Side-chain substitutions in a nanobody against a heavy-metal-associated domain

The target was a heavy-metal-associated domain-containing protein from a Spirochaetaceae bacterium, and the binder was a nanobody. All structures and binding effects described here were predicted by computation, and none was measured.

Target sequence: MEKTLLDMQGGTCTSCSIAIEHFAKRLKGISFVEVDRGKSRIYLEHDGDQANVDKVIEMVQRIGYDAWPAKQAEADQAAPASD

Starting nanobody: QVQLQESGGGLVQAGGSLRLSCAASGTTFPADYEGWYRQAPGKQREWVAGIFMGVIPIYADFVKGRFTISRDNAKNTVFLQMNSLKPEDTAVYYCNRYDLDDDDDENPWGKGTQVTVSS

The predicted pose of the binder on its target:
């Protein structure tokens, strides 16, 4: 299981966050997704297939926003508390 | 191959309404994401509205409240209802789609449909 954190520009609305999370959850290789609007970040847990991460980035770009990878050390620290 | 055809544009006075259609051929399935974009002369193409899985609409800030995106699954067609049109809405409007299974990131932009709003 791999962890990826994306920095994001845009995506401040609740509907946008819900849409991004809903889209990413449909990717079979993504097991967890969380959009943090306050920090403008997208947190992903996945099977290591970069194509799925790239699809999330592309989808964010298609709705007029942008996203790009943060450092791996930040992704490991960004893992959400267990809920 | 999936092809998209935009229609429903025209000339309208400010304050008027138009309904744009985006018909998909070459598939019977809705896309995971379908979106409307516009490009005015001398400007970059900009995102207008989108709909996720046919059910979750999102809108750019500048069109919120005036436009409504929707989908007719039986016709495999996405609509953009445009109300309270302003001269700055004048542009060629394009639709596009994005599927999880489609590795082809090159759907050529079609001709679009011209919307002209006179003052």
């Amino acid at each position: 299981m791999e962890k990826t954190l994306l920095d994001m520009q845009g995506g401040t609305c609740t509907s946008c966050s819900i849409a991004i999370e809903h889209f990413a959850k449909r990717l079979k290789g993504i097991s967890f997704v969380e959009v943090d609007r306050g920090k403008s970040r997208i947190y992903l847990e996945h099977d290591g297939d970069q194509a799925n991460v790239d699809k999330v980035i592309e989808m964010v770009q298609r709705i007029g926003y942008d996203a790009w990878p943060a450092k791996q050390a930040e992704a490991d620290q960004a893992a959400p508390a267990s809920d | 191959q999936v092809q998209l055809q935009e229609s429903g544009g025209g000339l309208v006075q400010a304050g008027g309404s138009l309904r744009l259609s985006c018909a998909a051929s070459g598939t019977t399935f809705p896309a995971d994401y379908e979106g409307w974009y516009r490009q005015a002369p001398g400007k970059q193409r900009e995102w207008v509205a989108g709909i996720f899985m046919g059910v979750i609409p999102i809108y750019a800030d500048f069109v919120k409240g005036r436009f409504t995106i929707s989908r007719d699954n039986a016709k495999n067609t996405v609509f953009l209802q445009m109300n309270s049109l302003k001269p700055e809405d004048t542009a060629v409007y394009y639709c596009n789609r994005y599927d999880l299974d489609d590795d082809d990131d090159e759907n050529p932009w079609g001709k679009g449909t011209q919307v002209t709003v006179s003052s």

The site lay mostly on the target's helices. One stretch supplied Ser15, Cys16, Ile18, Ala19, His22, Phe23 and Arg26, another supplied Lys55, Glu58, Met59, Arg62 and Ile63, and loops added Leu27, Gly64 and Tyr65. Numbering is sequential along each chain, without an antibody scheme. A script chose substitutions in the nanobody, and each candidate was built on and compared with the incumbent, the best design so far.

The first candidate combined Met53Phe and Ile58Val in CDR2. Met53 had rested against the target's His22 and Arg26, and Ile58 against Ser15, Cys16 and Ile63. Predicted binding was stronger, and both substitutions were kept. Phe53 extended its contacts to the target's Phe23, while Val58 let go of Ile63. The binder's Ile56 reached Ala19, and its Asp32 lost a salt bridge to Arg26. The broad ring may have covered this patch better, though neither substitution was tested alone.

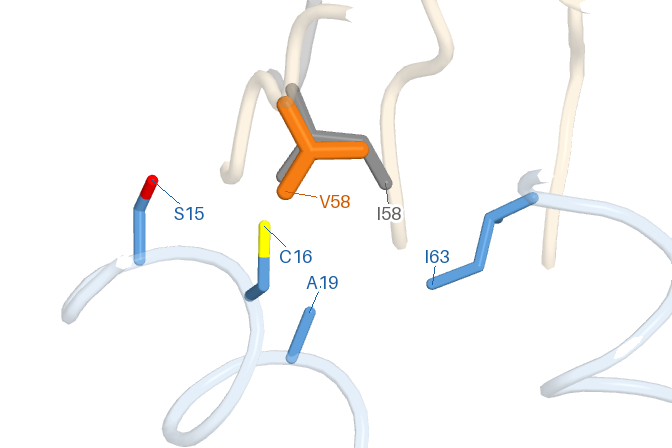
Ile58Val beside the target's Ser15, Cys16, Ala19 and Ile63, with the old side chain gray, the new one orange and target residues blue. These views use one predicted model apiece and draw its polar contacts as dashes; the text counts only contacts that most of the models share.

Asn96Tyr and Leu100His came next, in CDR3. Asn96 had hydrogen-bonded to the target's Arg62, while Leu100 had touched Phe23, Arg26 and Leu27 and made a backbone hydrogen bond to Lys55. This candidate became the incumbent, with stronger predicted binding. Tyr96 lay against Arg62, His100 only grazed Arg26, and the binder's Asp32 regained its salt bridge. Since several contacts disappeared, including those of the binder's Tyr98 with Glu58 and Arg62, the gain had no clear structural explanation.

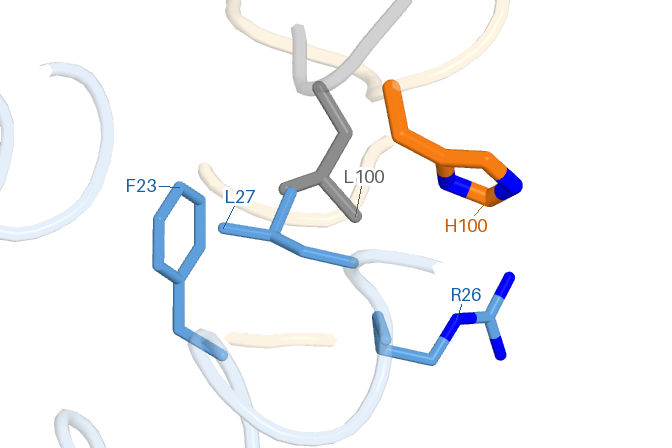
Leu100His with the target's Phe23, Arg26 and Leu27.

Pro30Ile replaced a CDR1 proline that had no lasting contact with the target. Predicted binding was essentially unchanged, and the incumbent stayed. The isoleucine also remained clear of the target, which probably explained the indifference.

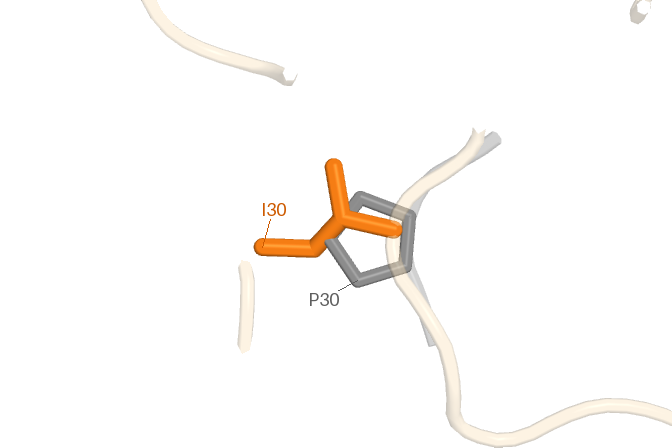
Pro30Ile, with no target residue near enough to draw.

Phe53Lys was paired with Asp104Glu. Phe53 had covered the target's His22, Phe23 and Arg26, and Asp104 in CDR3 had formed a salt bridge with Lys55. Predicted binding became much weaker, and the pair was dropped. The new lysine put a positive charge beside the target's Arg26, and Glu104 found no steady partner. Repulsion, lost ring packing and the missing salt bridge could all have contributed.

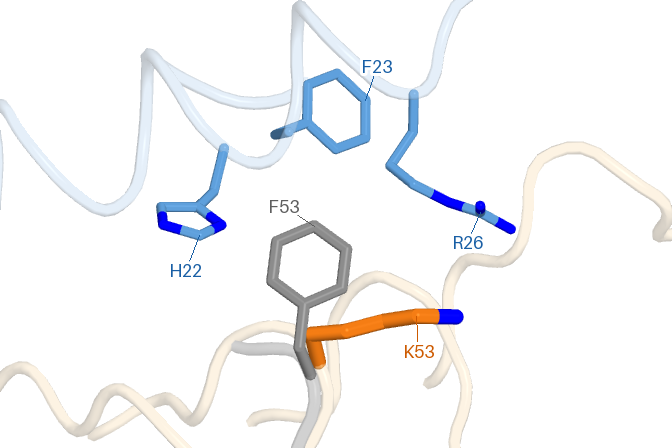
Phe53Lys with the target's His22, Phe23 and Arg26.

Another candidate carried Phe53Leu, Pro57Trp and Tyr96Phe. Phe53 had spanned the target's His22, Phe23 and Arg26, Pro57 in CDR2 had brushed Ser15, and Tyr96 had leaned on Arg62. It was rejected for much weaker predicted binding. Trp57 and Phe96 kept their predecessors' contacts, but Leu53 reached only His22. Its shorter reach was a plausible cause, though the tryptophan might also have disturbed the loop.

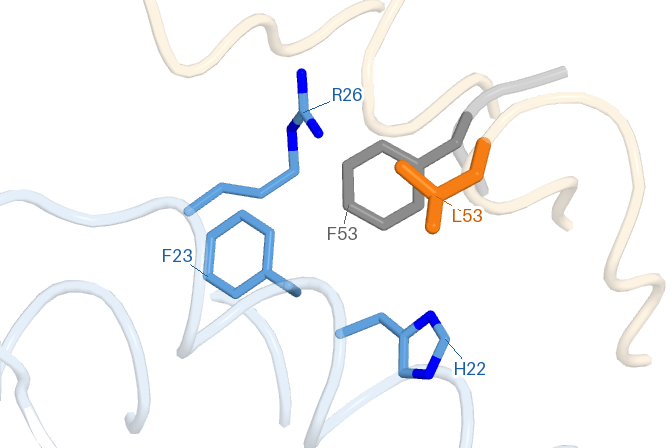
Phe53Leu with the target's His22, Phe23 and Arg26.

Asp32Met and Tyr33Met in CDR1 were tried with Tyr96Glu. Asp32 had paired with the target's Arg26, Tyr33 had lain over Met59 and Ile63, and Tyr96 had met Arg62. The prediction was for far weaker binding, so none was kept. Met32 touched Phe23, Met33 scarcely reached Met59, and Glu96 formed a salt bridge with Arg62. The binder's Tyr37 and Phe52 lost packing against Arg62 and Phe23, respectively. The new charge pair apparently could not offset the old one and the lost aromatic cover.

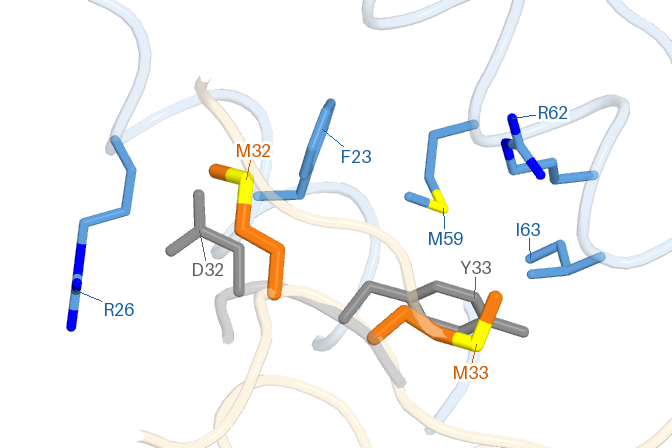
Tyr33Met and Asp32Met with the target's Phe23, Arg26, Met59, Arg62 and Ile63.

Pro57Glu altered the proline that brushed the target's Ser15. It made no appreciable difference to predicted binding and was not retained. Glutamate touched Ser15 just as lightly, suggesting a position at the rim with room for a charge.

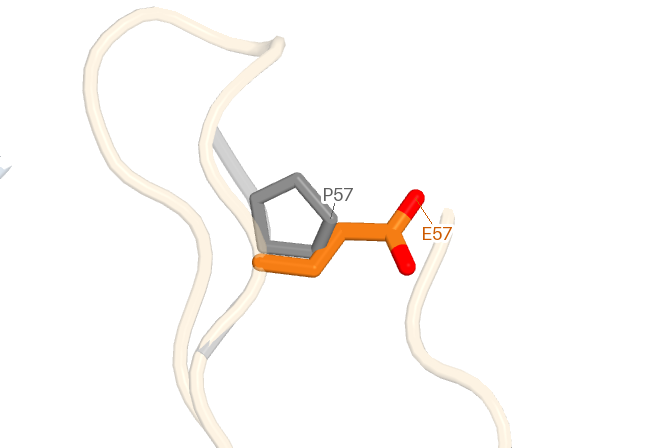
Pro57Glu, with no target residue close enough to show.

Phe52Leu changed a CDR2 ring that had nestled among the target's Ala19, Phe23, Met59 and Ile63. Predicted binding was far weaker, and Phe52 stayed. The complex could no longer be modelled reliably, so no new contacts could be read. Leucine is also hydrophobic, which suggested that this patch between the helices needed the ring's size and flat shape as well.

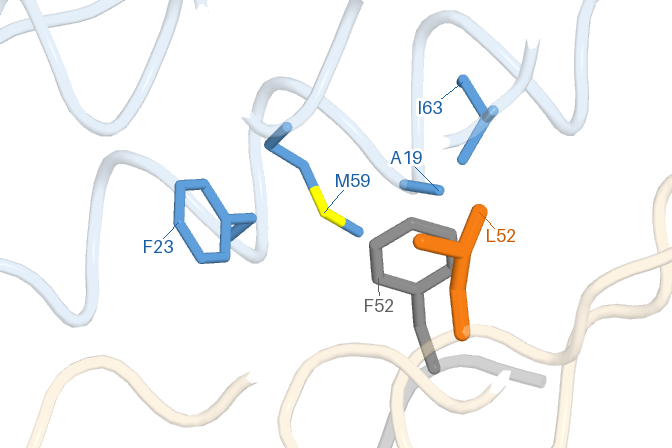
Phe52Leu with the target's Ala19, Phe23, Met59 and Ile63.

Tyr33Phe removed the hydroxyl from a residue touching the target's Met59 and Ile63. With weaker predicted binding, it did not displace the incumbent. Phe33 held on to Ile63 but lost Met59. No hydrogen bond had been seen for the hydroxyl, so it may have added reach or helped position the ring.

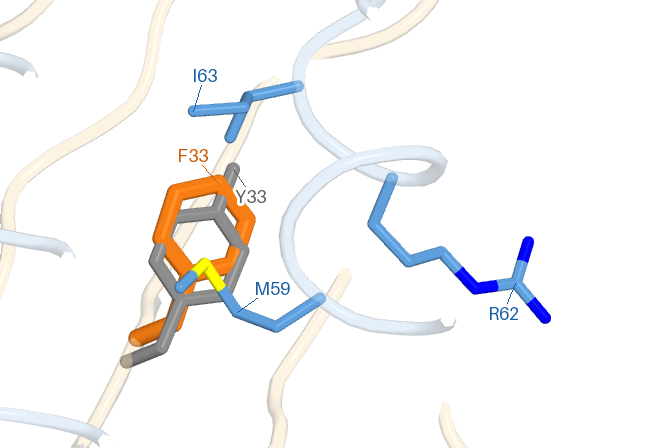
Tyr33Phe with the target's Met59, Arg62 and Ile63.

Tyr96Ala cut away the ring lying against the target's Arg62. Predicted binding stayed about level, and the incumbent remained. Ala96 made no regular contact, while the binder's Tyr98 gained packing and a hydrogen bond with the target's Glu58. The ring at 96 seemed dispensable, perhaps because its neighbor compensated.

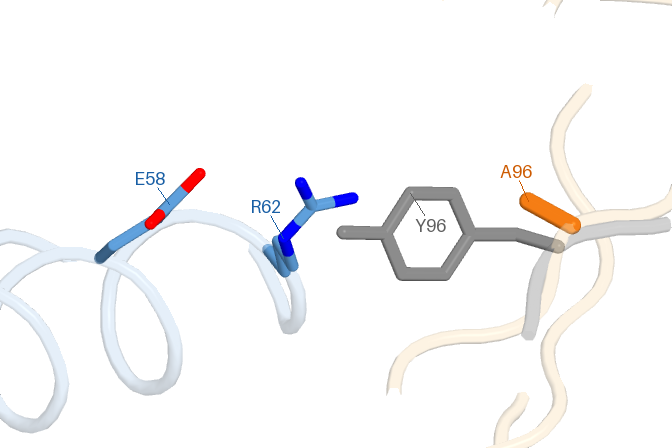
Tyr96Ala with the target's Glu58 and Arg62.

Phe52His, Phe53Gln and Tyr98Leu changed three aromatic residues together. Phe52 had touched the target's Ala19, Phe23, Met59 and Ile63, Phe53 had touched His22, Phe23 and Arg26, and Tyr98 had touched Phe23, Lys55 and Met59. Much weaker predicted binding ruled the candidate out, and its placement on the target was uncertain. All three rings had bordered the target's Phe23, and smaller or more polar replacements probably covered it poorly.

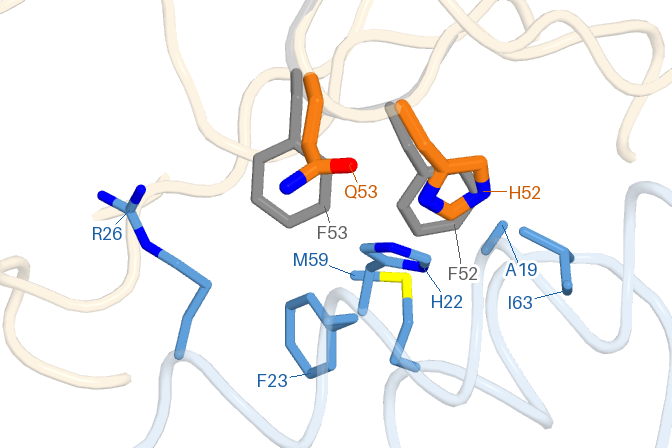
Phe52His and Phe53Gln, overlaid on the incumbent's pose, with the target's Ala19, His22, Phe23, Arg26, Met59 and Ile63.

Phe52Met came with Val58Arg. Phe52 had filled the patch around the target's Ala19, Phe23, Met59 and Ile63, and Val58 had sat against Ser15 and Cys16. Binding was predicted to be much weaker, and both were discarded. No dependable arrangement emerged. Flexible methionine may have been a poor substitute for the ring, and arginine may have been too long or too charged for valine's place.

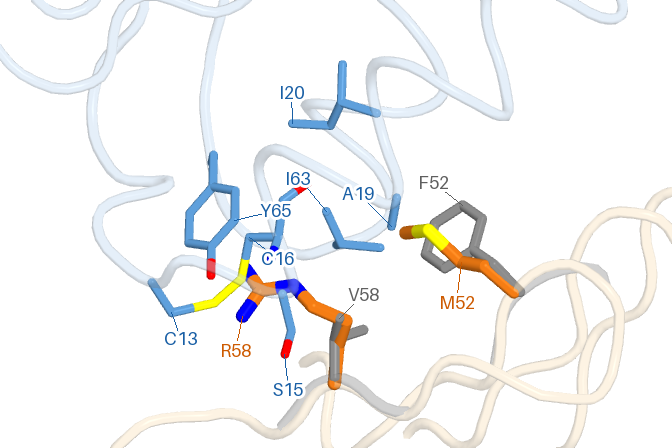
Phe52Met and Val58Arg, overlaid on the incumbent's pose, near target residues including Ser15, Cys16, Ala19 and Ile63.

Val58Asp, Tyr98Phe and His100Tyr followed. Val58 had contacted the target's Ser15 and Cys16, Tyr98 had contacted Phe23, Lys55 and Met59, and His100 had skimmed Arg26. The incumbent held, as predicted binding proved far weaker. The binding mode was too uncertain to assign a cause, although burying a charge at binder position 58 or losing the Tyr98 hydroxyl could have been costly.

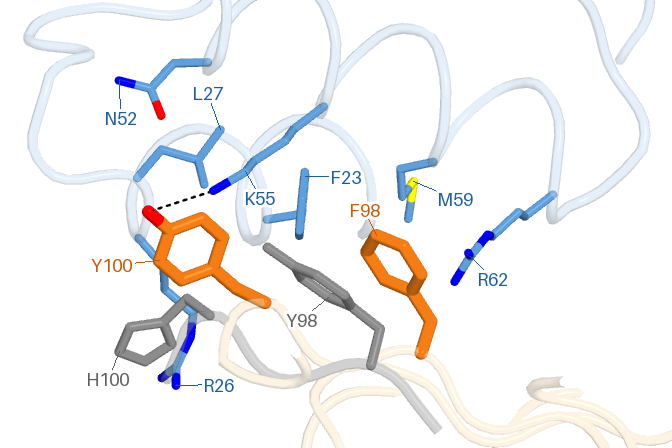
Tyr98Phe and His100Tyr near target residues including Phe23, Arg26, Leu27, Lys55 and Met59.

Phe29Glu, Tyr96Asn and Asp102Tyr were then combined. Phe29 in CDR1 and Asp102 in CDR3 had stood clear of the target, while Tyr96 had touched Arg62. Predicted binding hardly moved, and nothing was carried forward. Asn96 restored the original hydrogen bond to Arg62, the other two remained out of contact, and the binder's His100 gained Phe23 and Leu27. A hydrogen bond at 96 seemed roughly as useful as ring packing.

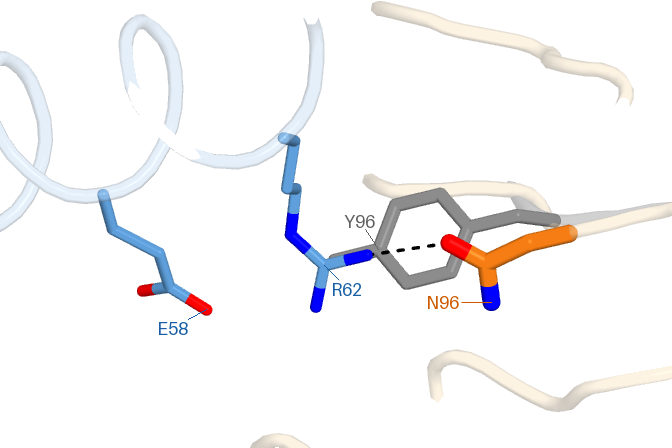
Tyr96Asn with the target's Glu58 and Arg62.

Tyr96Thr was joined by Asn107Gln in CDR3. Tyr96 had rested on the target's Arg62, and Asn107 had lacked a consistent partner. The result was comparable predicted binding, leaving the incumbent in place. Neither new residue engaged the target steadily, but the binder's His100 settled against Phe23, Arg26 and Leu27, possibly making up for the ring.

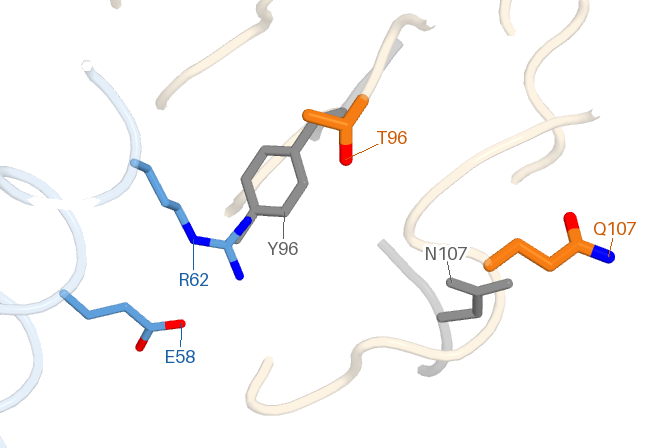
Tyr96Thr and Asn107Gln with the target's Glu58 and Arg62.

Phe52Asp introduced a charge where the ring had met the target's Ala19, Phe23, Met59 and Ile63. Predicted binding came out far weaker, and the substitution was rejected. No trustworthy pose was found. A small carboxylate would probably leave the patch unfilled and shed its water without finding a polar partner.

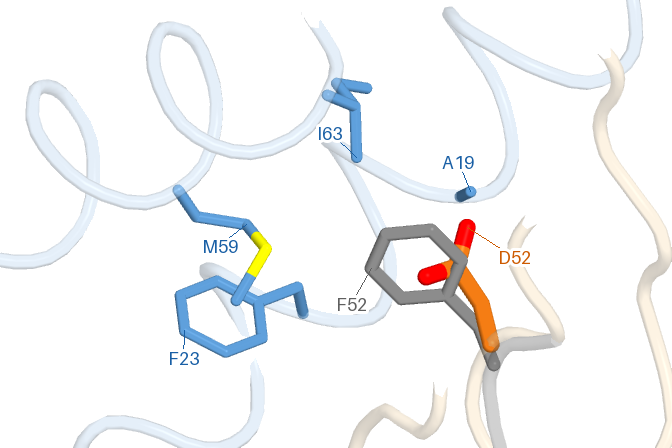
Phe52Asp, overlaid on the incumbent's pose, with the target's Ala19, Phe23, Met59 and Ile63.

Pro30Ile and Asn107Gln returned alongside Val55Pro in CDR2. None of the old residues had maintained contact with the target. Predicted binding grew stronger, and all three entered the incumbent. The new residues stayed out of contact too, but the binder's Ile56 gained Ile18 and His22, while Phe53 lost its packing against His22 and Phe23. Proline restricts the backbone and may have reshaped CDR2, although Val55Pro was never tested alone.

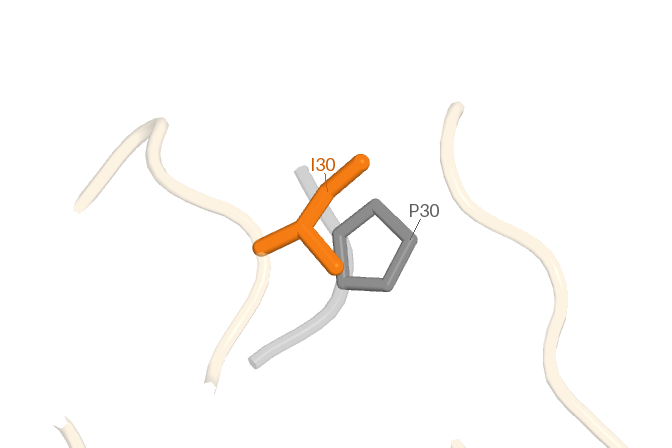
Pro30Ile, with no target residue within drawing range.

Asp32Gln, Tyr98Arg and Asp104Glu formed another candidate. Asp32 had touched the target's Phe23 and paired with Arg26, Tyr98 had lain against Phe23 and Met59, and Asp104 had lightly touched Lys55. Predicted binding was much weaker, so the incumbent stood. The pose was unreliable, but removing a negative charge and adding a positive one probably suited this arginine- and lysine-bordered site badly.

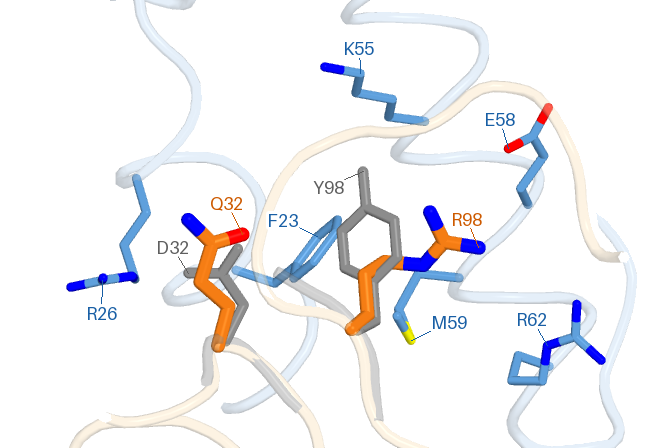
Tyr98Arg and Asp32Gln, overlaid on the incumbent's pose, near target residues including Phe23, Arg26, Lys55, Met59 and Arg62.

Tyr96His exchanged the ring lying against the target's Arg62 for a smaller one. Stronger predicted binding made this the incumbent. His96 both packed against Arg62 and hydrogen-bonded to it. The binder's Tyr33 and Tyr98 also reached Arg62, and His100 gained a backbone hydrogen bond to Lys55. Histidine seemed to combine what tyrosine and asparagine had offered separately.

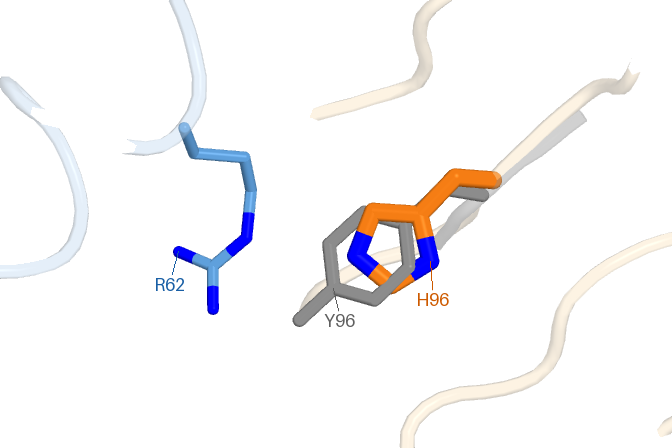
Tyr96His with the target's Arg62.

That design was the best overall, with a confidently modelled interface and far stronger predicted binding than the start. It carried Pro30Ile, Met53Phe, Val55Pro, Ile58Val, Asn96His, Leu100His and Asn107Gln.

Final nanobody: QVQLQESGGGLVQAGGSLRLSCAASGTTFIADYEGWYRQAPGKQREWVAGIFFGPIPVYADFVKGRFTISRDNAKNTVFLQMNSLKPEDTAVYYCHRYDHDDDDDEQPWGKGTQVTVSS

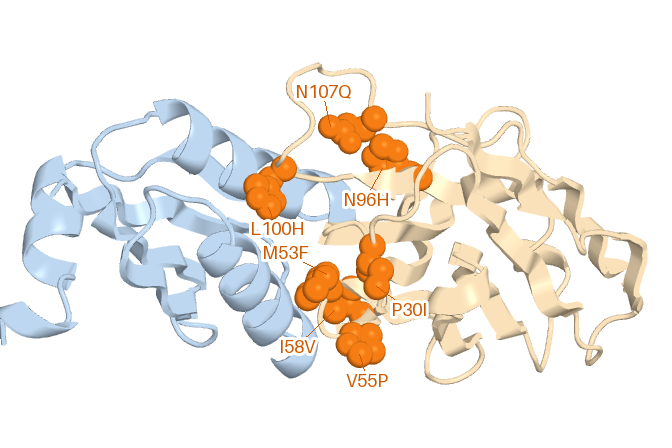
The final complex, with the target pale blue, the binder pale orange and side chains that differ from the start as orange spheres.

For this target, the predictions favored aromatic cover of the hydrophobic surface around Ala19, Phe23, Met59 and Ile63. The clearest evidence came from single substitutions, which supported phenylalanine at binder position 52 and tyrosine at 33. Phe53 and Tyr98 also appeared valuable, though they were only changed in combinations. In the final model, the binder's Ile56 and Val58 added nonpolar contacts along the helix from Ser15 to His22, and framework residues Tyr37 and Trp47 met Arg62 and Ile63.

At the positively charged rim, the predictions favored Asp32 opposite the target's Arg26, His100 near Arg26 and Leu27, and above all a histidine at 96 able to both pack and hydrogen-bond with Arg62, although that position tolerated several other residues. They argued against replacing Phe52 or trimming Tyr33 and, less directly, against positive charge at binder positions 53 and 98 or either charge at 58.